The target is a ThiS family protein from Planctomycetaceae: MKIKVEYTAQVKKAAGTGAEEYDVSPGSTLQDLVKQVAESHSTALKPLLFPDSEALHPSILLFVSNEQVLWEEPLTLEPHQVVTILSPISGG

The starting binder was a nanobody: QVQLQESGGGSVQAGGSLKLSCAASGRTSDIFAMGWFRQAPGQDREFVATISRSGRPYYADSVKGRFTISRDNAKNTGYLQMNSLKPEDTAVYYCAAIVAVDDSLSNLEIYWGQGTQVTVSS

The two are predicted to dock like this:
């Protein structure tokens, strides 16, 4: 299934685009998708999202459609959902 | 555009309590969520709590059960009640407003207050 990922603020700059589509297997979690996003942008975005490898940076906010989702709470993705990755402004 | 003003910071002994306030002004109708982040010296700014327009709260694991976020939509003011404070909670606390332009999450912006210092002594 295809999931749209939207990036805001510093994440958008690091990704080089405001949105992308990712192919994920049915049953994939939000956490799986965010890791796949980081691997697709391993130079700029991966260090922003996962500075210490496995843990999501505590400043990052994740939204699925219009609801915030905590990194620590696994969420299985559904078709038609939009994932937003938002970083507060860093270095500024 | 949105302006945020924090208040309520200060110094307290471990186990004590403080209540932070954040008054929003400007284009407050665009605020999708209000929240708090904190930054200790030498650390990156980290998420503490957010509260949606509908009043649904979200907390970082490190503060669950000790902090309570709330908001008064009529006053455009957010509150963070901090109980059972620990020295590890020492940081500058920043109010944040997450603004959604045209109801689209692809146009989220964050507005920040100037920060208020919270110091917890052991």
């Amino acid at each position: 299934m295809k999931i749209k990922v939207e990036y805001t603020a510093q994440v958008k700059k690091a990704a080089g685009t405001g949105a992308e589509e990712y192919d994920v297997s049915p049953g994939s979690t939000l956490q799986d998708l965010v890791k796949q996003v980081a691997e697709s942008h391993s130079t700029a975005l991966k260090p922003l999202l996962f500075p210490d490898s496995e843990a999501l940076h505590p400043s990052i906010l994740l939204f699925v459609s219009n609801e915030q989702v905590l990194w620590e709470e696994p969420l299985t993705l559904e078709p038609h959902q939009v994932v937003t990755i938002l970083s507060p402004i860093s270095g500024g | 555009q949105v302006q945020l003003q924090e208040s309520g910071g200060g110094s307290v002994q471990a186990g004590g309590s403080l209540k932070l306030s954040c008054a929003a002004s400007g284009r407050t109708s665009d605020i999708f969520a209000m929240g708090w982040f904190r930054q200790a010296p030498g650390q990156d700014r980290e998420f503490v709590a957010t509260i949606s327009r509908s009043g649904r709260p979200y907390y970082a694991d490190s503060v669950k059960g000790r902090f309570t976020i709330s908001r008064d939509n009529a006053k455009n003011t957010g509150y963070l009640q901090m109980n059972s404070l620990k020295p590890e909670d020492t940081a500058v606390y920043y109010c944040a407003a997450i603004v959604a332009v045209d109801d689209s999450l692809s146009n989220l912006e964050i507005y920040w207050g100037q920060g208020t210092q919270v110091t917890v002594s052991s």

The site combined a hydrophobic strand surface (target Leu61, Phe63 and Leu86) with loops bearing Pro58, Leu70, Pro88 and polar residues such as Asn66, Glu67 and Gln68. The binder covered it with its framework and all three CDR loops. Numbering runs sequentially along each chain and follows no antibody scheme. All structures and changes in binding were computed, and none was checked by experiment.

The first step was R56Y+I98T. Binder Arg56, in CDR2, formed a salt bridge with target Glu67, while Ile98, in CDR3, grazed target Leu61, Phe63 and Leu86. Computed binding fell sharply, so the starting design remained the baseline, the best design so far. The variant could not be placed reliably, though losing a charge pair and putting a hydroxyl beside hydrophobic residues were both plausible costs.

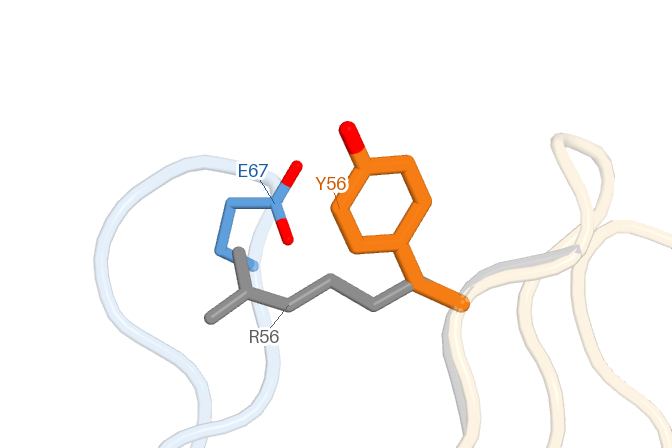
R56Y laid onto the earlier pose near target Glu67, with the old side chain gray, the new one orange and the target blue. The close-ups each come from a single predicted structure, whose polar contacts are dashed; the text goes by what most predictions agree on, which may be fewer bonds.

Next came Y59L+D102G. Tyr59 in CDR2 brushed target Leu70, and Asp102 in CDR3 had no lasting contact. The pair was predicted to improve binding and became the baseline. Leu59 touched the target just as lightly and Gly102 found no partner, so the contacts did not explain the gain.

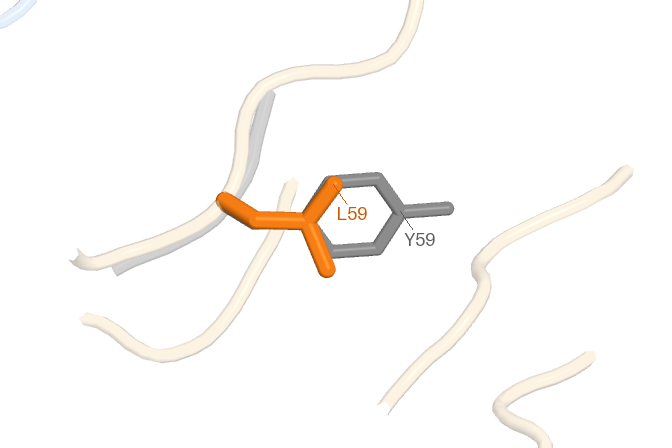
Y59L, with no target residue near enough to draw.

L59Y+I98V+L108I restored the CDR2 tyrosine and altered CDR3, where Ile98 skimmed the hydrophobic strands and Leu108 now rested on target Phe63. Computed binding went down, and the swaps were dropped. No dependable pose emerged. Shortening one side chain and moving the branch point of another may have spoiled the fit despite preserving hydrophobicity.

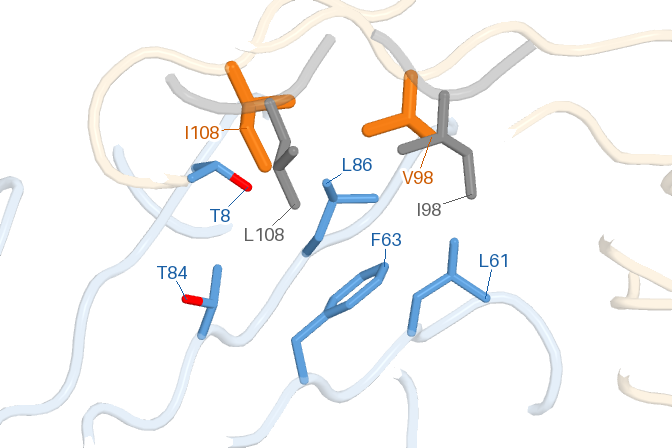
L108I and I98V with target Leu61, Phe63 and Leu86.

Y58F+I110R changed binder Tyr58, which hydrogen-bonded to target Glu67 and lay against Gln68 and Leu70, and CDR3's Ile110, which covered target Leu86 and Pro88. The step was predicted to impair binding severely and was discarded. Its pose was uncertain, but phenylalanine lacks the bonding hydroxyl, and arginine would bring a charge onto a nonpolar patch. Either could have contributed.

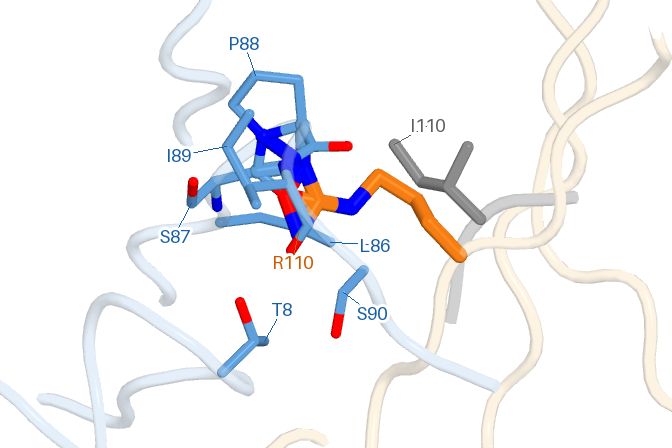
I110R with target Leu86, Pro88 and their neighbors.

In L59Y+V101E+I110V, the outgoing binder residues were Leu59, near target Leu70; Val101, without a steady partner; and Ile110, on target Leu86 and Pro88. Predicted binding hardly moved, and the baseline stood. Val110 kept both partners, suggesting that a smaller hydrophobic group sufficed. Elsewhere, binder Arg45 gained contact with target Ile89, and binder Leu108 left target Phe63.

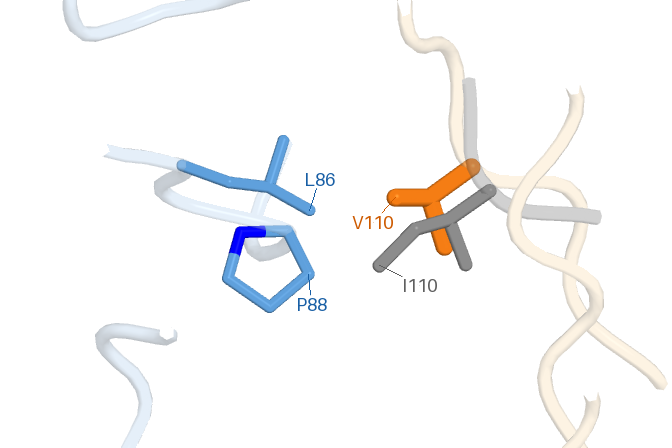
I110V with target Leu86 and Pro88.

R56K+L59Y revisited the salt bridge to target Glu67 and the light contact with target Leu70. Computed binding stayed level, and neither swap was kept. Lys56 preserved the bridge, as its positive charge would suggest. Since restoring Tyr59 again had no evident cost, D102G may have mattered more in the earlier gain.

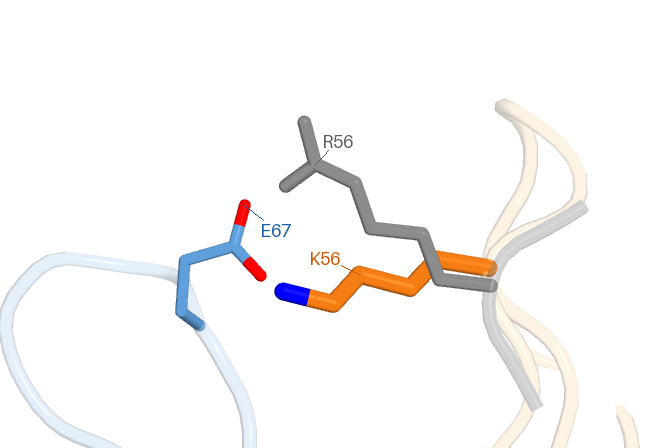
R56K with target Glu67.

Y58Q+L105N replaced the tyrosine bonded to target Glu67 and a CDR3 leucine lying against target Asn66. Computed binding declined, leaving the baseline in place. Binder Gln58 hydrogen-bonded to target Gln68 and still met Leu70, binder Asn105 bonded to target Asn66, and binder Ile98 settled onto target Leu61 and Phe63. The new bonds probably failed to repay the lost nonpolar surface, since polar groups must give up water to form them.

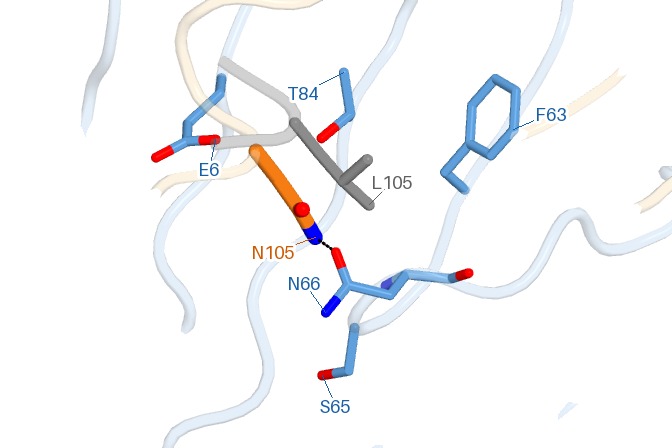
L105N with target Phe63, Asn66 and Thr84.

L59I+I98K+L105Y altered binder residues beside target Leu70, the hydrophobic strands and Asn66, respectively. It was predicted to impair binding greatly and was set aside. Without a trustworthy pose the cause stayed open, although burying a lysine near target Leu61, Phe63 and Leu86 would likely be expensive.

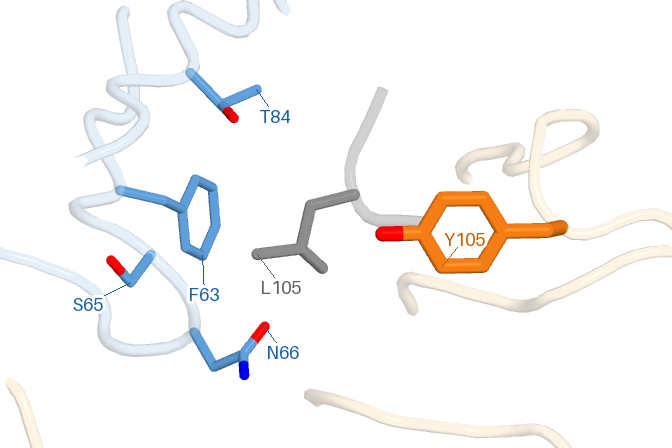
L105Y laid onto the earlier pose near target Phe63, Ser65, Asn66 and Thr84.

I98A+S106D+L108F lay wholly in CDR3. Ile98 bordered the hydrophobic strands, Ser106 made a backbone hydrogen bond to target Glu6, and Leu108 met target Phe63. Computed binding dropped steeply, and the baseline held. No pose was convincing. Alanine may have left a cavity, aspartate may have repelled Glu6, or phenylalanine may have crowded the surface.

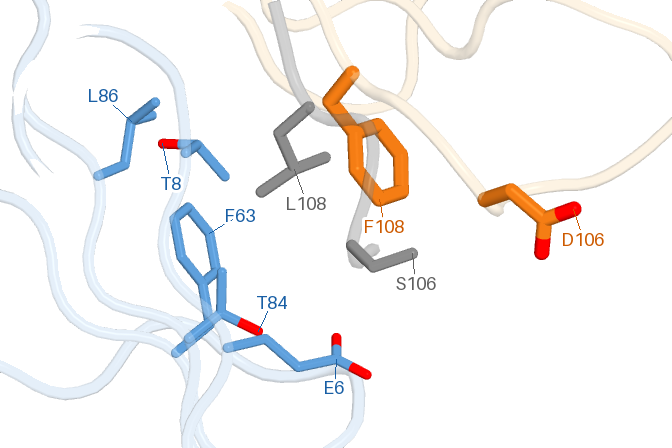
L108F and S106D laid onto the earlier pose near target Glu6, Phe63 and Leu86.

A33L+S106A changed Ala33 in CDR1, which had no steady contact, along with the serine bonded to target Glu6. Computed binding went up, and both swaps were carried forward. Leu33 reached target Phe63, while Ala106 lost the hydrogen bond and only grazed target Glu6, Tyr7 and Thr8. Added cover for the aromatic ring was a likely benefit, though neither swap was tried alone.

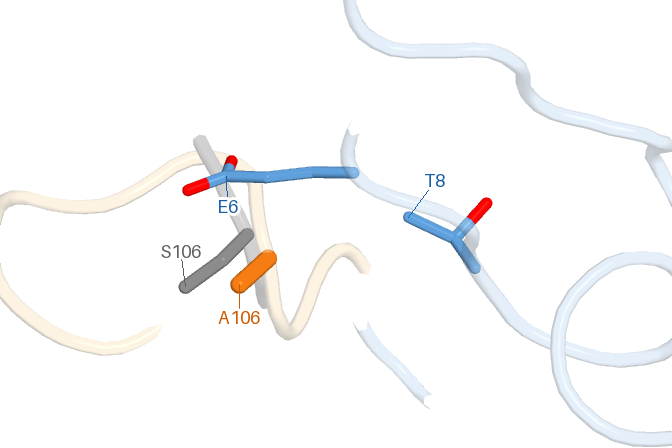
S106A with target Glu6 and Thr8.

R56H+I110Y exchanged the arginine paired with target Glu67 and the isoleucine over target Leu86 and Pro88. The combination was predicted to impair binding and was not retained. Tyr110 kept both partners, whereas His56, probably uncharged, made no lasting contact. The missing salt bridge offered one explanation and tyrosine's bulk another.

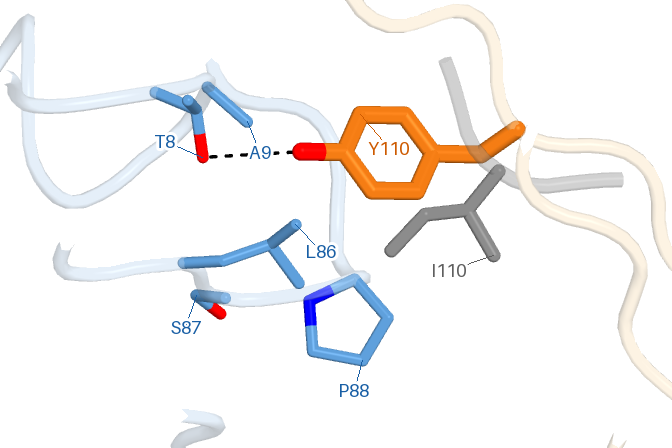
I110Y with target Thr8, Leu86 and Pro88.

S52N+A100L involved Ser52 in CDR2 and Ala100 in CDR3, neither in steady contact with the target. Computed binding rose, making this the baseline. Asn52 just reached target Glu67 and Leu100 remained unpartnered, so the contacts gave little account of the improvement.

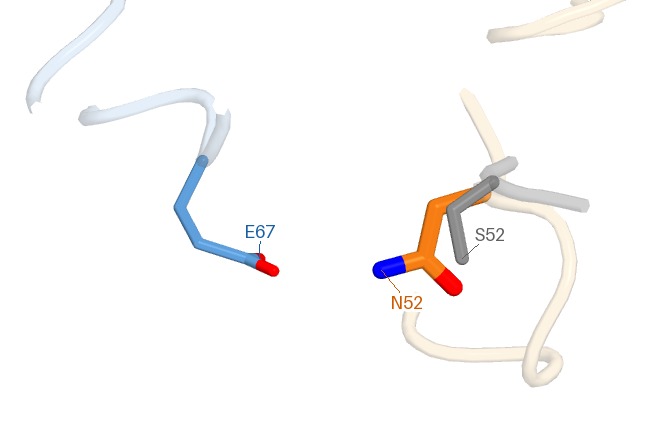
S52N with target Glu67.

V101E+S104T changed CDR3's unpartnered Val101 and its Ser104, which brushed target Glu6. The prediction was essentially unchanged, and the baseline stayed. Glu101 found no partner and Thr104 touched Glu6 just as lightly, while binder Ala106 lost some packing against that residue. This edge of the interface seemed tolerant.

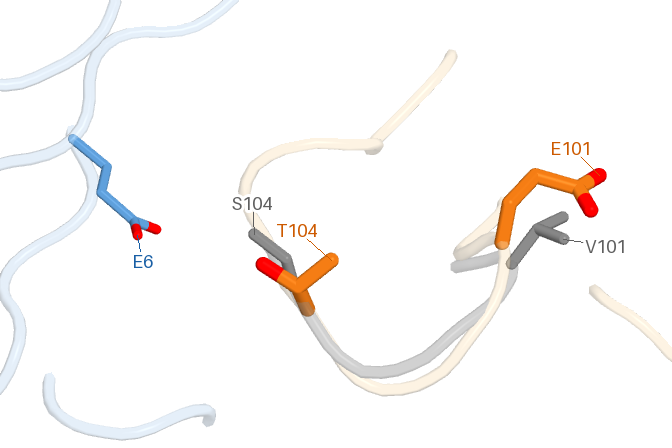
S104T and V101E with target Glu6.

V101E+S104T+I110V repeated those swaps and also shortened the isoleucine on target Leu86 and Pro88. Computed binding again roughly matched the baseline, which was kept. Thr104 drifted from the target, Val110 held only Pro88, and framework Trp112 gained a hydrogen bond to that proline's backbone. Comparison with the preceding step suggested that I110V itself was about neutral.

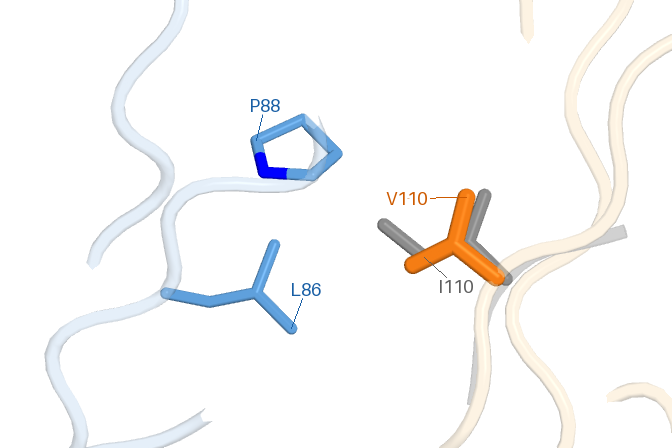
I110V beside target Leu86 and Pro88.

L33F+T50Q enlarged binder Leu33, on target Phe63, and CDR2's Thr50, hydrogen-bonded to target Gln68. A large loss of binding was predicted, and the pair was rejected. The complex could not be modelled with confidence, perhaps because one or both positions lacked room for a bigger side chain.

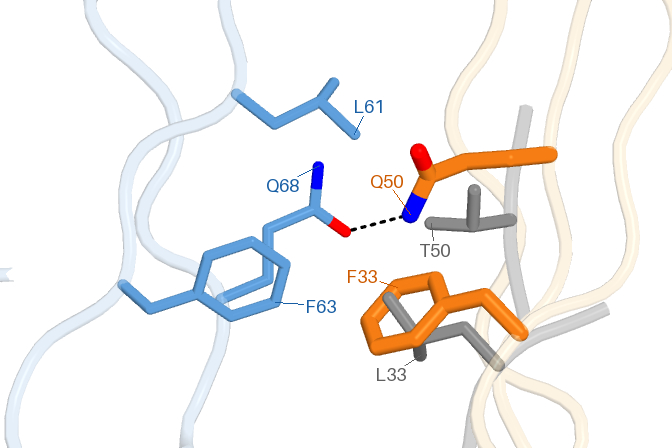
L33F and T50Q with target Leu61, Phe63 and Gln68.

D103E+L108S+I110V returned to CDR3, where Asp103 had no stable partner, Leu108 lay on target Phe63, and Ile110 covered target Leu86 and Pro88. This step was predicted to improve binding and became the baseline. Glu103 made a backbone hydrogen bond to target Asn66, Ser108 skimmed target Thr8 and Leu86, and Val110 retained Pro88. Hydrogen bonds also appeared from binder Ser104 to target Glu6 and from binder Trp112 to the Pro88 backbone. The loop may have settled differently, with no single swap clearly responsible.

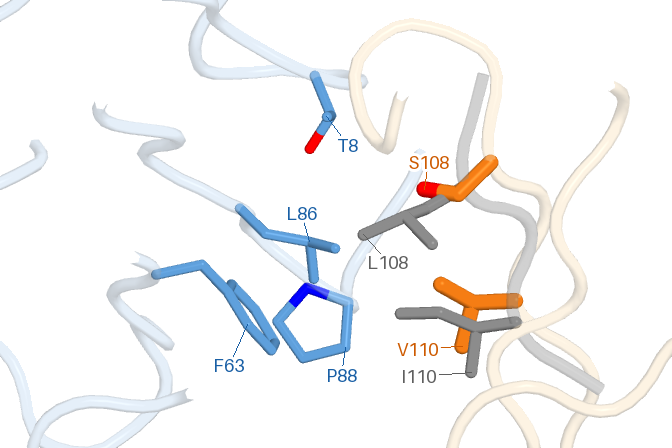
I110V and L108S with target Thr8, Phe63, Leu86 and Pro88.

F32R+Y58K+L59I replaced CDR1's Phe32, against target Asn66; Tyr58, on target Glu67 and Gln68; and Leu59, near target Leu70. Computed binding went down, so the swaps were left behind. Arg32 and Ile59 made only glancing contacts, while binder Thr50 gained packing on Gln68. Lys58 lay along Gln68 and Leu70 and formed a salt bridge with target Glu73, but binder Lys64 lost its own bridge there. Trading one bridge for another apparently did not offset the lost aromatic contacts.

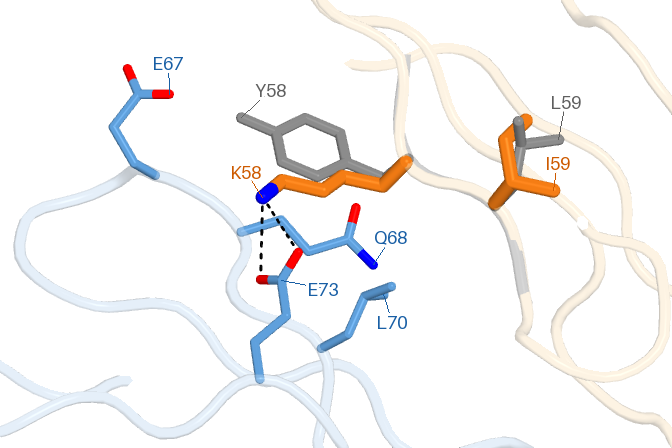
Y58K and L59I with target Glu67, Gln68, Leu70 and Glu73.

S108L+V110P changed binder Ser108, lightly touching target Thr8 and Leu86, and Val110, on target Pro88. It was predicted to impair binding and was not adopted. Leu108 packed against target Phe63 and Leu86, and Pro110 kept Pro88, but binder Phe32 lost target Asn66. Proline's constrained backbone or the returning leucine may have disturbed the arrangement of the loops.

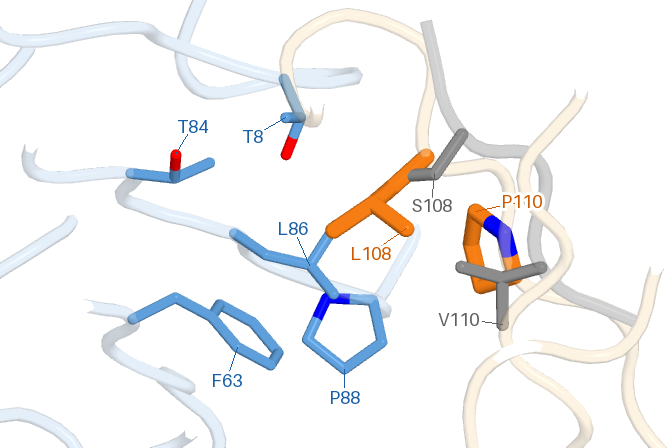
S108L and V110P with target Phe63, Leu86 and Pro88.

The best design overall carried A33L+S52N+Y59L+A100L+D102G+D103E+S106A+L108S+I110V. It had a confidently modelled interface and was predicted to bind far better than the start.

Its sequence was: QVQLQESGGGSVQAGGSLKLSCAASGRTSDIFLMGWFRQAPGQDREFVATINRSGRPYLADSVKGRFTISRDNAKNTGYLQMNSLKPEDTAVYYCAAIVLVGESLANSEVYWGQGTQVTVSS

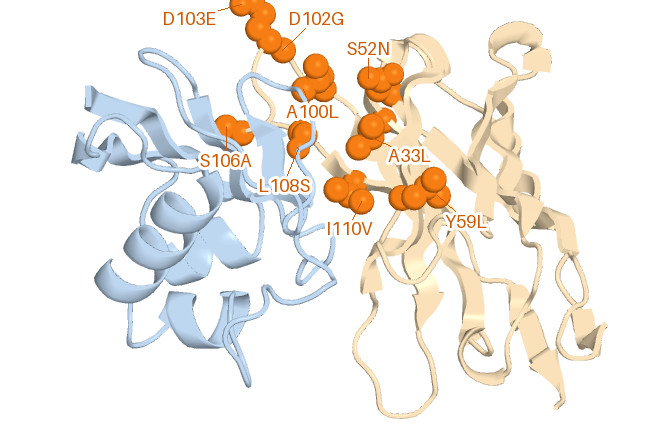
The final complex, with the target pale blue, the binder pale orange and the changed side chains as orange spheres.

Against this target, the predictions favor a hydrophobic center with a polar rim. The binder's framework supplied aromatic side chains, never varied here: Phe37 and Phe47 around target Leu61, and Trp112 on target Pro88 and Ile89. The loops added aliphatic ones: Leu33 and Leu105 on target Phe63, Ile98 on target Leu86, and valine or isoleucine at position 110 on target Pro88.

At the rim, the favored pairings were binder Thr50 with target Gln68, Tyr58 with target Glu67, and Lys64 with target Glu73, plus CDR3 hydrogen bonds to target Glu6 and Asn66 that accompanied a small residue at binder position 108. Arginine or lysine suited binder position 56, although its salt bridge was absent from the final model.

The predictions argue against replacing binder Ile98 or Tyr58, enlarging positions 33 and 50 together beyond leucine and threonine, or putting arginine, tyrosine or proline at 110. Each of these warnings comes from combined swaps, so the share owed to any one residue remains uncertain.